# Redesigning a nanobody against a ribbon-helix-helix protein

The starting design is a 122-residue nanobody, modelled with its long CDR3 loop lying alongside a strand of its target, a ribbon-helix-helix domain-containing protein.

Target sequence: MRTQRKRSLSIAGHRTSVSLEEPFWTGLREIAAERNLPLTALIAEIDLARAEDNLSSALRLHVLAHYRAMAGRSA

Starting design: EVQLVESGGGLVQPGGSLTLSCAASGFTFSPDYMAWYRQAPGKKRELVAGIYVDGKTTYADSVKGRFTISRDNAKNSVYLQMNSLRAEDTAVYYCAAFLEEDDDDIELESYWGQGTLVTVSS

Co-folded model of the target and the binder:
């Protein structure tokens, strides 16, 4: 069973915490590297654009959508 | 106290040029990454250009070849030279700074300015 990794964020002067299972952190880092962005910038973009109420959910969905697109599938 | 202050926005004709400046203060160390984002009415805020402390740059496809980002690490300032401006470049432009504190590995910080309006209109 994989444990969640908590990270503290300060986005636009707003502090929050996000807990994700480590494979999702790995996925976010890979996406950020492909876009030549630091992880903090990718997370800030997802937070600003999200339709989801929950940031952790938005991050997991972003990772899923990325890899589904790479596999030739549409959301 | 960290502050980012943008300047250089204004009204410009299509095909014109502007230089945006962002002065960052209150950082103990130079931010790992500084960037310009923009937000047009009814649209999501999007990355325009970013620059790492070592000078490596990132550009949105829509501005590549027209915009140039640069950085002065001694002043913690970032600049955006915008050439060949188009109506679709009209937006509020935000300066942003990003830190990742690897020693604590659980703190991710972003800081944003108040924005400067760029209007490209005939």
């Amino acid at each position: 069973m994989r444990t969640q990794r908590k990270r503290s964020l300060s986005i636009a002067g707003h502090r929050t915490s996000v807990s994700l299972e480590e494979p999702f952190w790995t996925g976010l880092r890979e996406i950020a590297a492909e876009r030549n962005l630091p992880l903090t910038a990718l997370i800030a973009e997802i937070d600003l654009a999200r339709a989801e109420d929950n940031l952790s959910s938005a991050l997991r969905l972003h990772v899923l959508a990325h890899y589904r697109a790479m596999a030739g599938r549409s959301a | 106290e960290v502050q980012l202050v943008e300047s250089g926005g204004g009204l410009v004709q299509p095909g014109g040029s502007l230089t945006l400046s962002c002065a960052a203060s209150g950082f103990t160390f130079s931010p790992d990454y500084m960037a310009w984002y923009r937000q047009a009415p009814g649209k999501k805020r999007e990355l325009v250009a970013g620059i790492y402390v070592d000078g490596k740059t990132t550009y949105a496809d829509s501005v590549k070849g027209r915009f140039t980002i640069s950085r002065d690490n001694a002043k913690n300032s970032v600049y955006l030279q915008m050439n060949s401006l188009r109506a679709e470049d009209t937006a509020v432009y935000y300066c942003a700074a990003f830190l990742e504190e690897d020693d604590d590995d659980i703190e991710l910080e972003s800081y944003w300015g108040q924005g400067t309006l760029v209007t490209v209109s005939s």

All structures and outcomes here are computed rather than measured, so real binding may differ. Numbering is sequential along each chain, not an antibody scheme.

In CDR3, Leu108 and Ser110 pair their backbones with the target strand at Ser8 and Ser10, while Glu107 forms a salt bridge with target Arg15. The binder's Phe98 rests on a target helix at Thr40 and Ala41, and framework residues Tyr37, Arg45 and Trp112 meet that helix farther along. Tyr33 in CDR1 and Tyr52 in CDR2 cover the target's Asn36–Pro38 loop.

## Tyr33→Phe and Ile106→Arg

Is the candidate with Tyr33→Phe and Ile106→Arg expected to hold the target more tightly?

Prediction: Seemingly yes, and it becomes the current lead.

Phe33 keeps tyrosine's contacts with target Leu37 and Pro38, suggesting the hydroxyl is dispensable on this nonpolar patch. Position 106 trades packing against target Arg7 for a backbone hydrogen bond to it. Either mutation could be responsible.

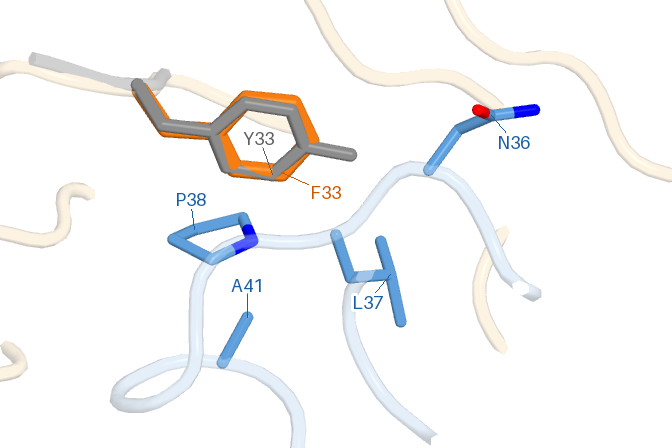
Tyr33→Phe beside target Leu37 and Pro38, with the old side chain gray, the new one orange and target residues blue. Here and below, any dashes link polar atoms that lie close in one sampled model; a bond that most other predictions lack is treated as absent in the text.

## Phe98→Ser and Glu107→Tyr

Do Phe98→Ser and Glu107→Tyr push predicted affinity up or down?

Prediction: Down.

Little Ser98 only grazes the helix surface that phenylalanine covered. Tyr107 retains contact with target Ser8 but loses target Leu9, Ser10 and Arg15. The backbone hydrogen bond from binder Leu99 to target Thr40 also goes.

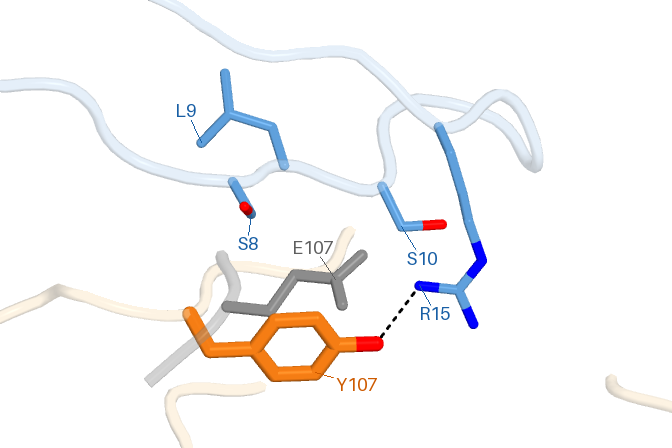
Glu107→Tyr with target Ser8, Leu9, Ser10 and Arg15.

## Phe33→Gln, Leu108→Asp and Glu109→Lys

Gain, loss or no change from Phe33→Gln, Leu108→Asp and Glu109→Lys?

Prediction: A large loss.

In the lead, Leu108 nestles among target Arg7, Leu9, Leu39 and Thr40. This candidate puts a charge there, removes the ring at 33 and reverses the charge beside target Ser10. It cannot be placed reliably on the target, so its contacts are unknown.

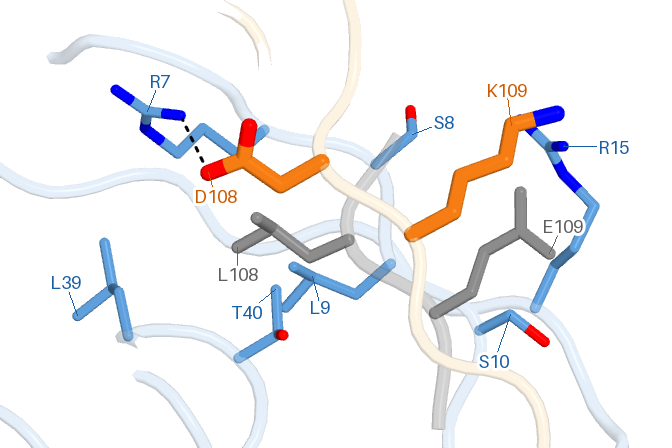
Leu108→Asp and Glu109→Lys with target Arg7 through Ser10, Arg15 and Thr40.

## Thr58→Asn, Leu108→Asp and Ser110→Arg

What is the modelled binding outcome of Thr58→Asn, Leu108→Asp and Ser110→Arg?

Prediction: A steep reduction.

The lead's Thr58, in CDR2, hydrogen-bonds to the backbone of target Asn36, and its Ser110 pairs with target Ser10 and Ala12. Again no dependable arrangement emerges. The shared Asp108 is a suspect, though its companions may contribute.

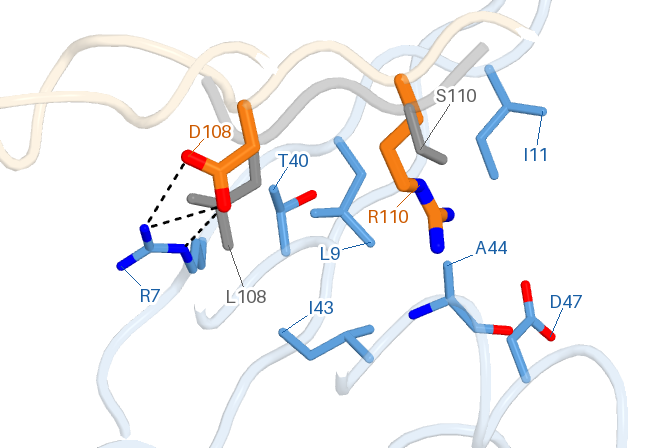
Leu108→Asp and Ser110→Arg with target Leu9, Ile11, Thr40 and Asp47.

## Glu101→Asp and Glu107→Ile

Do Glu101→Asp and Glu107→Ile give better computed affinity than the current lead has?

Prediction: Yes, better affinity, and both mutations carry forward.

Ile107 gives up the salt bridge to target Arg15 but packs against that residue, along with target Ser8, Leu9 and Ser10. Isoleucine's branched, nonpolar side chain suits strands, which may outweigh the lost charge pair. Position 101 only brushes target Arg7 before and after, although its contribution cannot be separated.

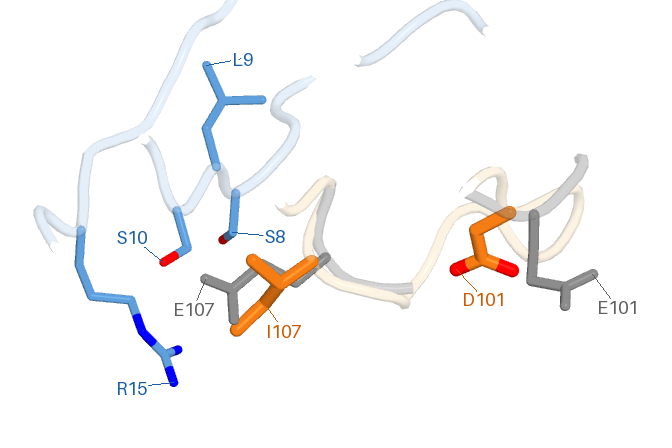
Glu107→Ile and Glu101→Asp with target Ser8, Leu9, Ser10 and Arg15.

## Asp101→Glu, Asp104→Thr and Leu108→Asp

Is a tighter grip expected with Asp101→Glu, Asp104→Thr and Leu108→Asp?

Prediction: Seemingly not; it loosens greatly.

Glu101 and Asp108 both form salt bridges with target Arg7. However, Thr104 loses aspartate's salt bridge to target Arg5 and its backbone bond to target Arg7. The new charge pairs apparently cannot repay those losses and the cost of drawing Asp108 out of water.

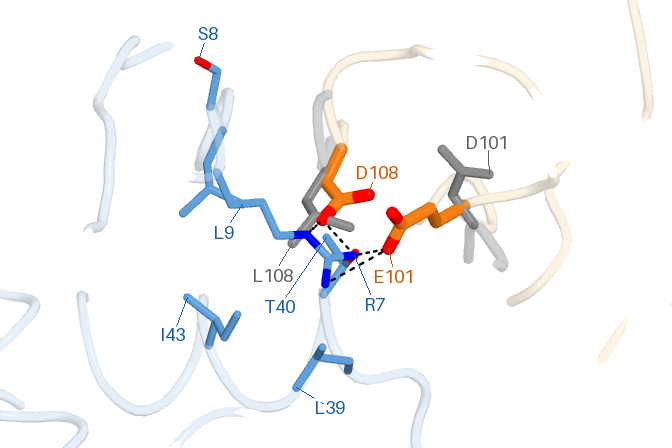
Leu108→Asp and Asp101→Glu with target Arg7, Leu9 and Thr40.

## Phe33→Arg and Leu108→Asp

Which way do Phe33→Arg and Leu108→Asp move predicted affinity?

Prediction: Sharply down.

Both put charges where nonpolar side chains lay, against target Leu37 and Pro38 for position 33 and target Leu9 for 108. That mismatch is plausible as a cause, but the modelled placement is too uncertain to confirm it.

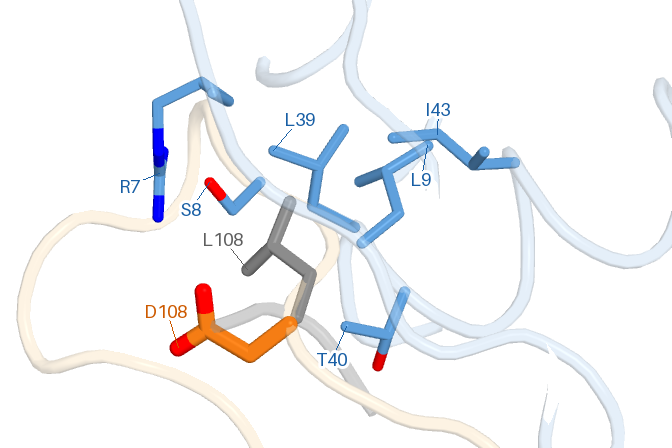
Leu108→Asp, laid onto the earlier design's pose, with target Arg7, Leu9 and Thr40.

## Arg106→Ile and Leu108→Asp

Do Arg106→Ile and Leu108→Asp bring a gain, a loss or no change?

Prediction: A heavy loss.

Restoring Ile106 removes that position's backbone bond to target Arg7. Asp108 hydrogen-bonds to target Thr40 but lets go of target Arg7, Ser8 and Leu9, suggesting that CDR3 partly peels off the strand.

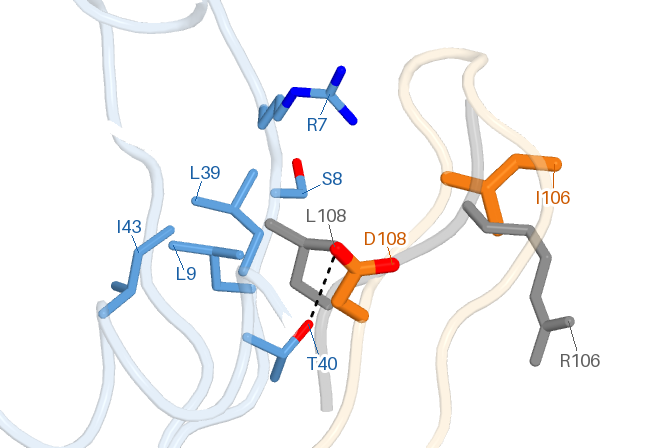
Leu108→Asp and Arg106→Ile with target Arg7, Ser8, Leu9 and Thr40.

## Leu108→Thr and Ser110→Tyr

What happens to modelled binding with Leu108→Thr and Ser110→Tyr?

Prediction: A reduction.

The backbone pairing survives, Thr108 hydrogen-bonds to target Arg7, and Tyr110 reaches target Ile11 and the helix, bonding to Asp47 there. These added contacts do not explain the decline. The smaller, more polar side chain at 108 may matter, as may binder Asp104's lost backbone bond to target Arg7.

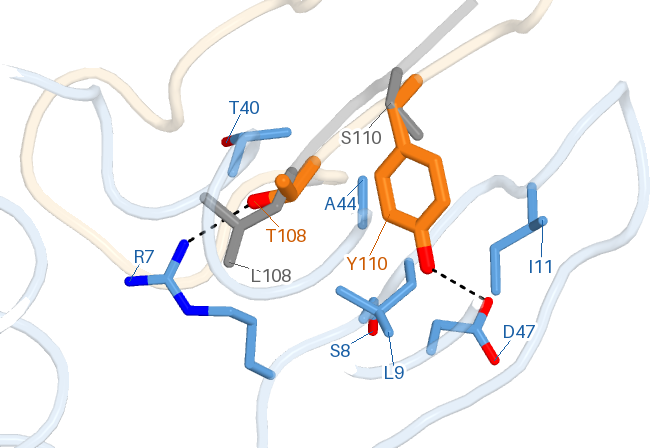
Ser110→Tyr and Leu108→Thr with target Arg7, Ile11, Thr40 and Asp47.

## Phe98→Trp and Leu99→Asp

Do Phe98→Trp and Leu99→Asp beat the current lead's computed affinity?

Prediction: No, it is far poorer.

Trp98 still covers target Thr40 and Ala41, but Asp99 loses the backbone bond to that threonine, and binder Tyr37 loses its hydrogen bond to target Glu45. The larger ring or the new charge may shift the binder against the helix.

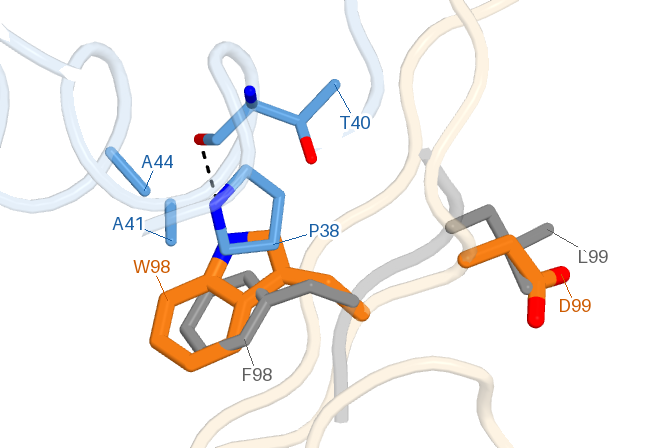
Phe98→Trp and Leu99→Asp with target Pro38, Thr40, Ala41 and Ala44.

## Phe98→Asn, Asp104→Met and Glu109→Lys

Should we expect a firmer hold from Phe98→Asn, Asp104→Met and Glu109→Lys?

Prediction: Seemingly not; it weakens greatly.

Asn98 hydrogen-bonds to target Thr40, while binder Leu99 stops doing so. Met104 touches target Arg5 but cannot form a salt bridge, and Lys109 stays against target Ser10. Losing the ring could hurt, as could shedding negative charge near an arginine-rich strand.

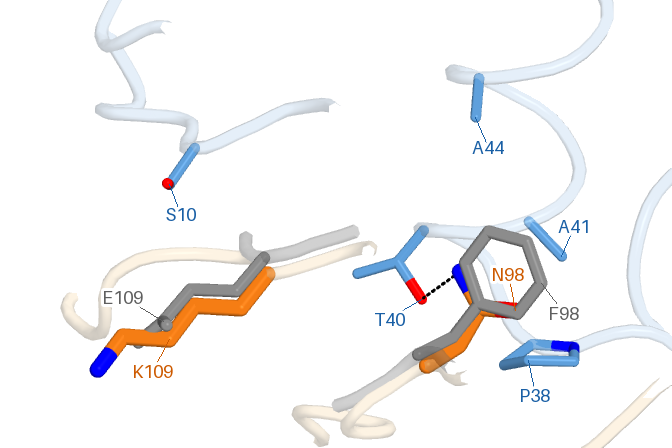
Phe98→Asn and Glu109→Lys with target Ser10, Pro38, Thr40 and Ala41.

## Phe33→Tyr and Leu108→Asp

Does predicted affinity rise or fall with Phe33→Tyr and Leu108→Asp?

Prediction: It falls a long way.

Tyr33 touches the same target residues as phenylalanine, which points suspicion at Asp108. The aspartate keeps the backbone pairing and gains a salt bridge to target Arg7, but binder Asp104 loses its bonds to target Arg5 and Arg7. A charge at 108 may unsettle the surrounding loop.

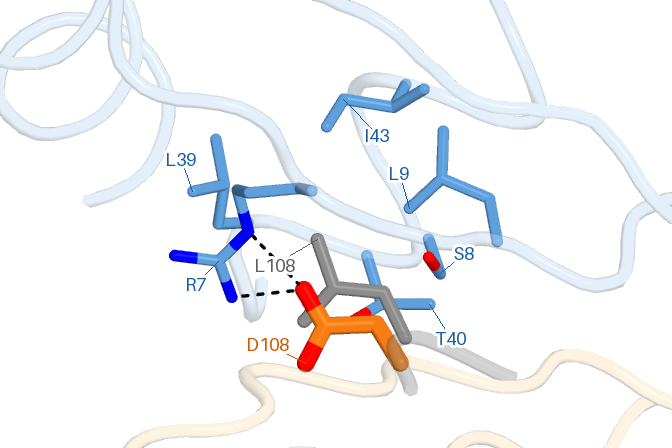
Leu108→Asp with target Arg7, Ser8, Leu9 and Thr40.

## Tyr52→Phe, Arg106→Tyr and Leu108→Pro

Gain, loss or no change from Tyr52→Phe, Arg106→Tyr and Leu108→Pro?

Prediction: Essentially no change, so the current lead stays.

Pro108, which has no backbone NH, loses the strand pairing and retains only target Thr40. Meanwhile, Tyr106 trades its bond to target Arg7 for packing on target Ser8 and Leu9, Phe52 adds target Leu37, and binder Asp103 forms salt bridges with target Arg5 and Arg29. Gains and losses may cancel, and nonpolar proline may suit this site better than aspartate.

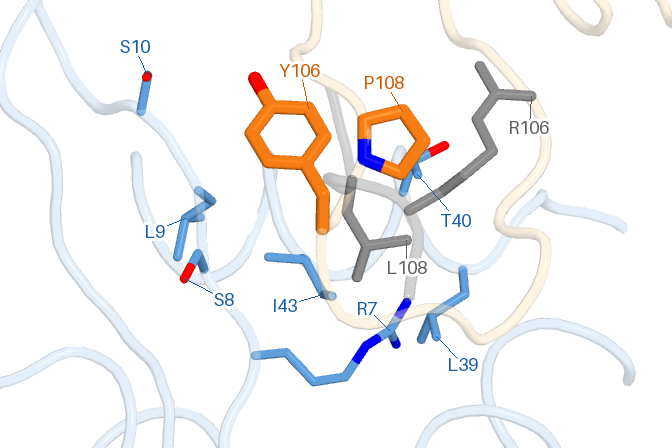
Leu108→Pro and Arg106→Tyr with target Arg7 through Ser10 and Thr40.

## Phe33→Pro and Leu108→Asp

What binding outcome is expected from Phe33→Pro and Leu108→Asp?

Prediction: A large reduction.

Pro33 keeps target Pro38 but no longer reaches target Leu37. Asp108 forms a salt bridge with target Arg7 while losing target Ser8 and Leu9. Thinner contact with both loop and strand probably contributes.

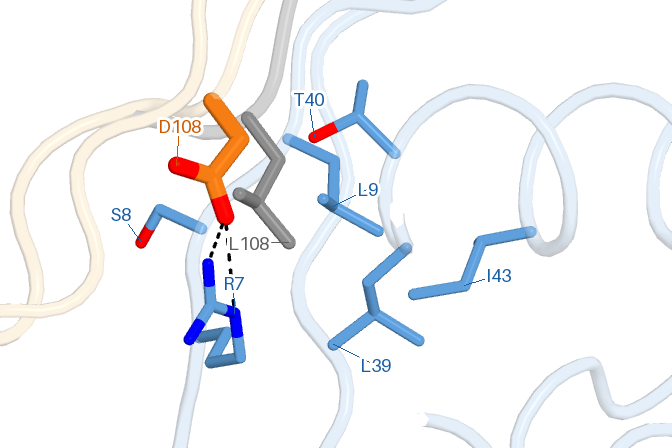
Leu108→Asp with target Arg7, Leu9, Leu39 and Thr40.

## Phe33→Trp and Phe98→His

Do Phe33→Trp and Phe98→His improve on the current lead's predicted affinity?

Prediction: No, it is much poorer.

Trp33 adds contact with target Ala41, and His98 keeps phenylalanine's partners while hydrogen-bonding to that alanine's backbone. Yet binder Tyr37 parts from target Glu45, and Ile107 from target Ser10. The local gains may compromise the wider fit.

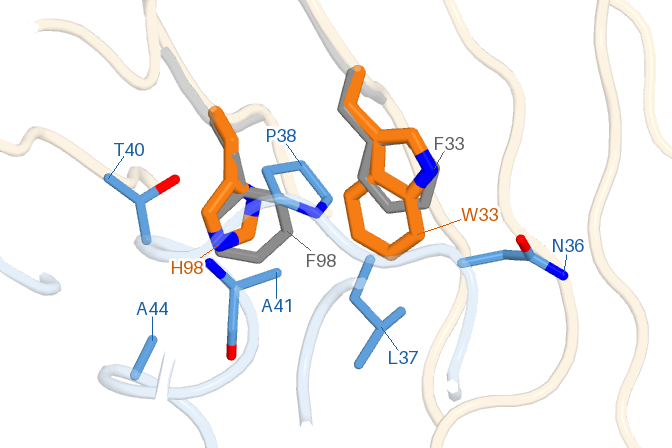
Phe33→Trp and Phe98→His with target Leu37, Pro38, Thr40 and Ala41.

## Asp32→Tyr, Tyr52→Phe and Val53→Thr

Is the candidate with Asp32→Tyr, Tyr52→Phe and Val53→Thr expected to grip more tightly?

Prediction: Seemingly yes, and it becomes the current lead.

Phe52 gives up the hydrogen bond to target Asn36's backbone and packs across target Asn36, Leu37 and Pro38. Positions 32 and 53 make no consistent target contact before or after. In CDR3, Asp102 newly engages target Arg7 and Leu39 and forms a salt bridge with target Arg29. The benefit may be partly indirect, and no single mutation can claim it.

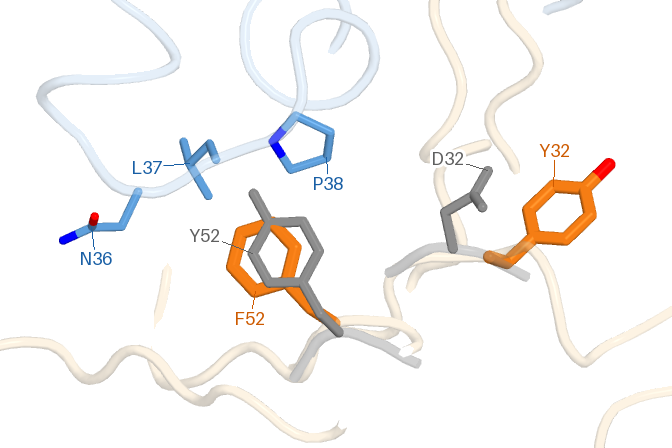
Tyr52→Phe and Asp32→Tyr with target Asn36, Leu37 and Pro38.

## The resulting design

This last candidate is the best overall, predicted to bind far better than the start. It carries Asp32→Tyr, Tyr33→Phe, Tyr52→Phe, Val53→Thr, Glu101→Asp, Ile106→Arg and Glu107→Ile.

Final sequence: EVQLVESGGGLVQPGGSLTLSCAASGFTFSPYFMAWYRQAPGKKRELVAGIFTDGKTTYADSVKGRFTISRDNAKNSVYLQMNSLRAEDTAVYYCAAFLEDDDDDRILESYWGQGTLVTVSS

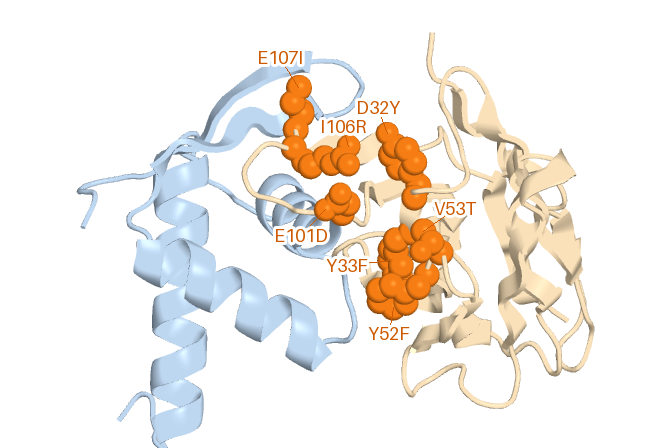
The whole final complex, with the target pale blue, the binder pale orange and side chains that differ from the start as orange spheres.

## What this target wants from a binder

Because mutations always come in groups here, preferences at individual positions are inferences.

Along the target strand, the predictions favor nonpolar Ile107 and Leu108, with backbone pairing through Leu108 and Ser110. Acidic residues fit earlier in CDR3, where Asp102 and Asp104 between them engage target Arg5, Arg7 and Arg29.

Over the target's Asn36–Pro38 loop, the favored design has phenylalanines at 33 and 52. Against the helix, it keeps Phe98, Leu99's backbone bond to target Thr40 and Tyr37's hydrogen bond to target Glu45.

Above all, the predictions argue against Asp108: every candidate carrying it fares far worse, even when it gains a salt bridge. Replacing Phe98 with serine, asparagine, histidine or tryptophan also accompanies losses, as does removing Asp104 or introducing Lys109. A new polar contact seems a poor trade when it disturbs the packing and bonds already in place.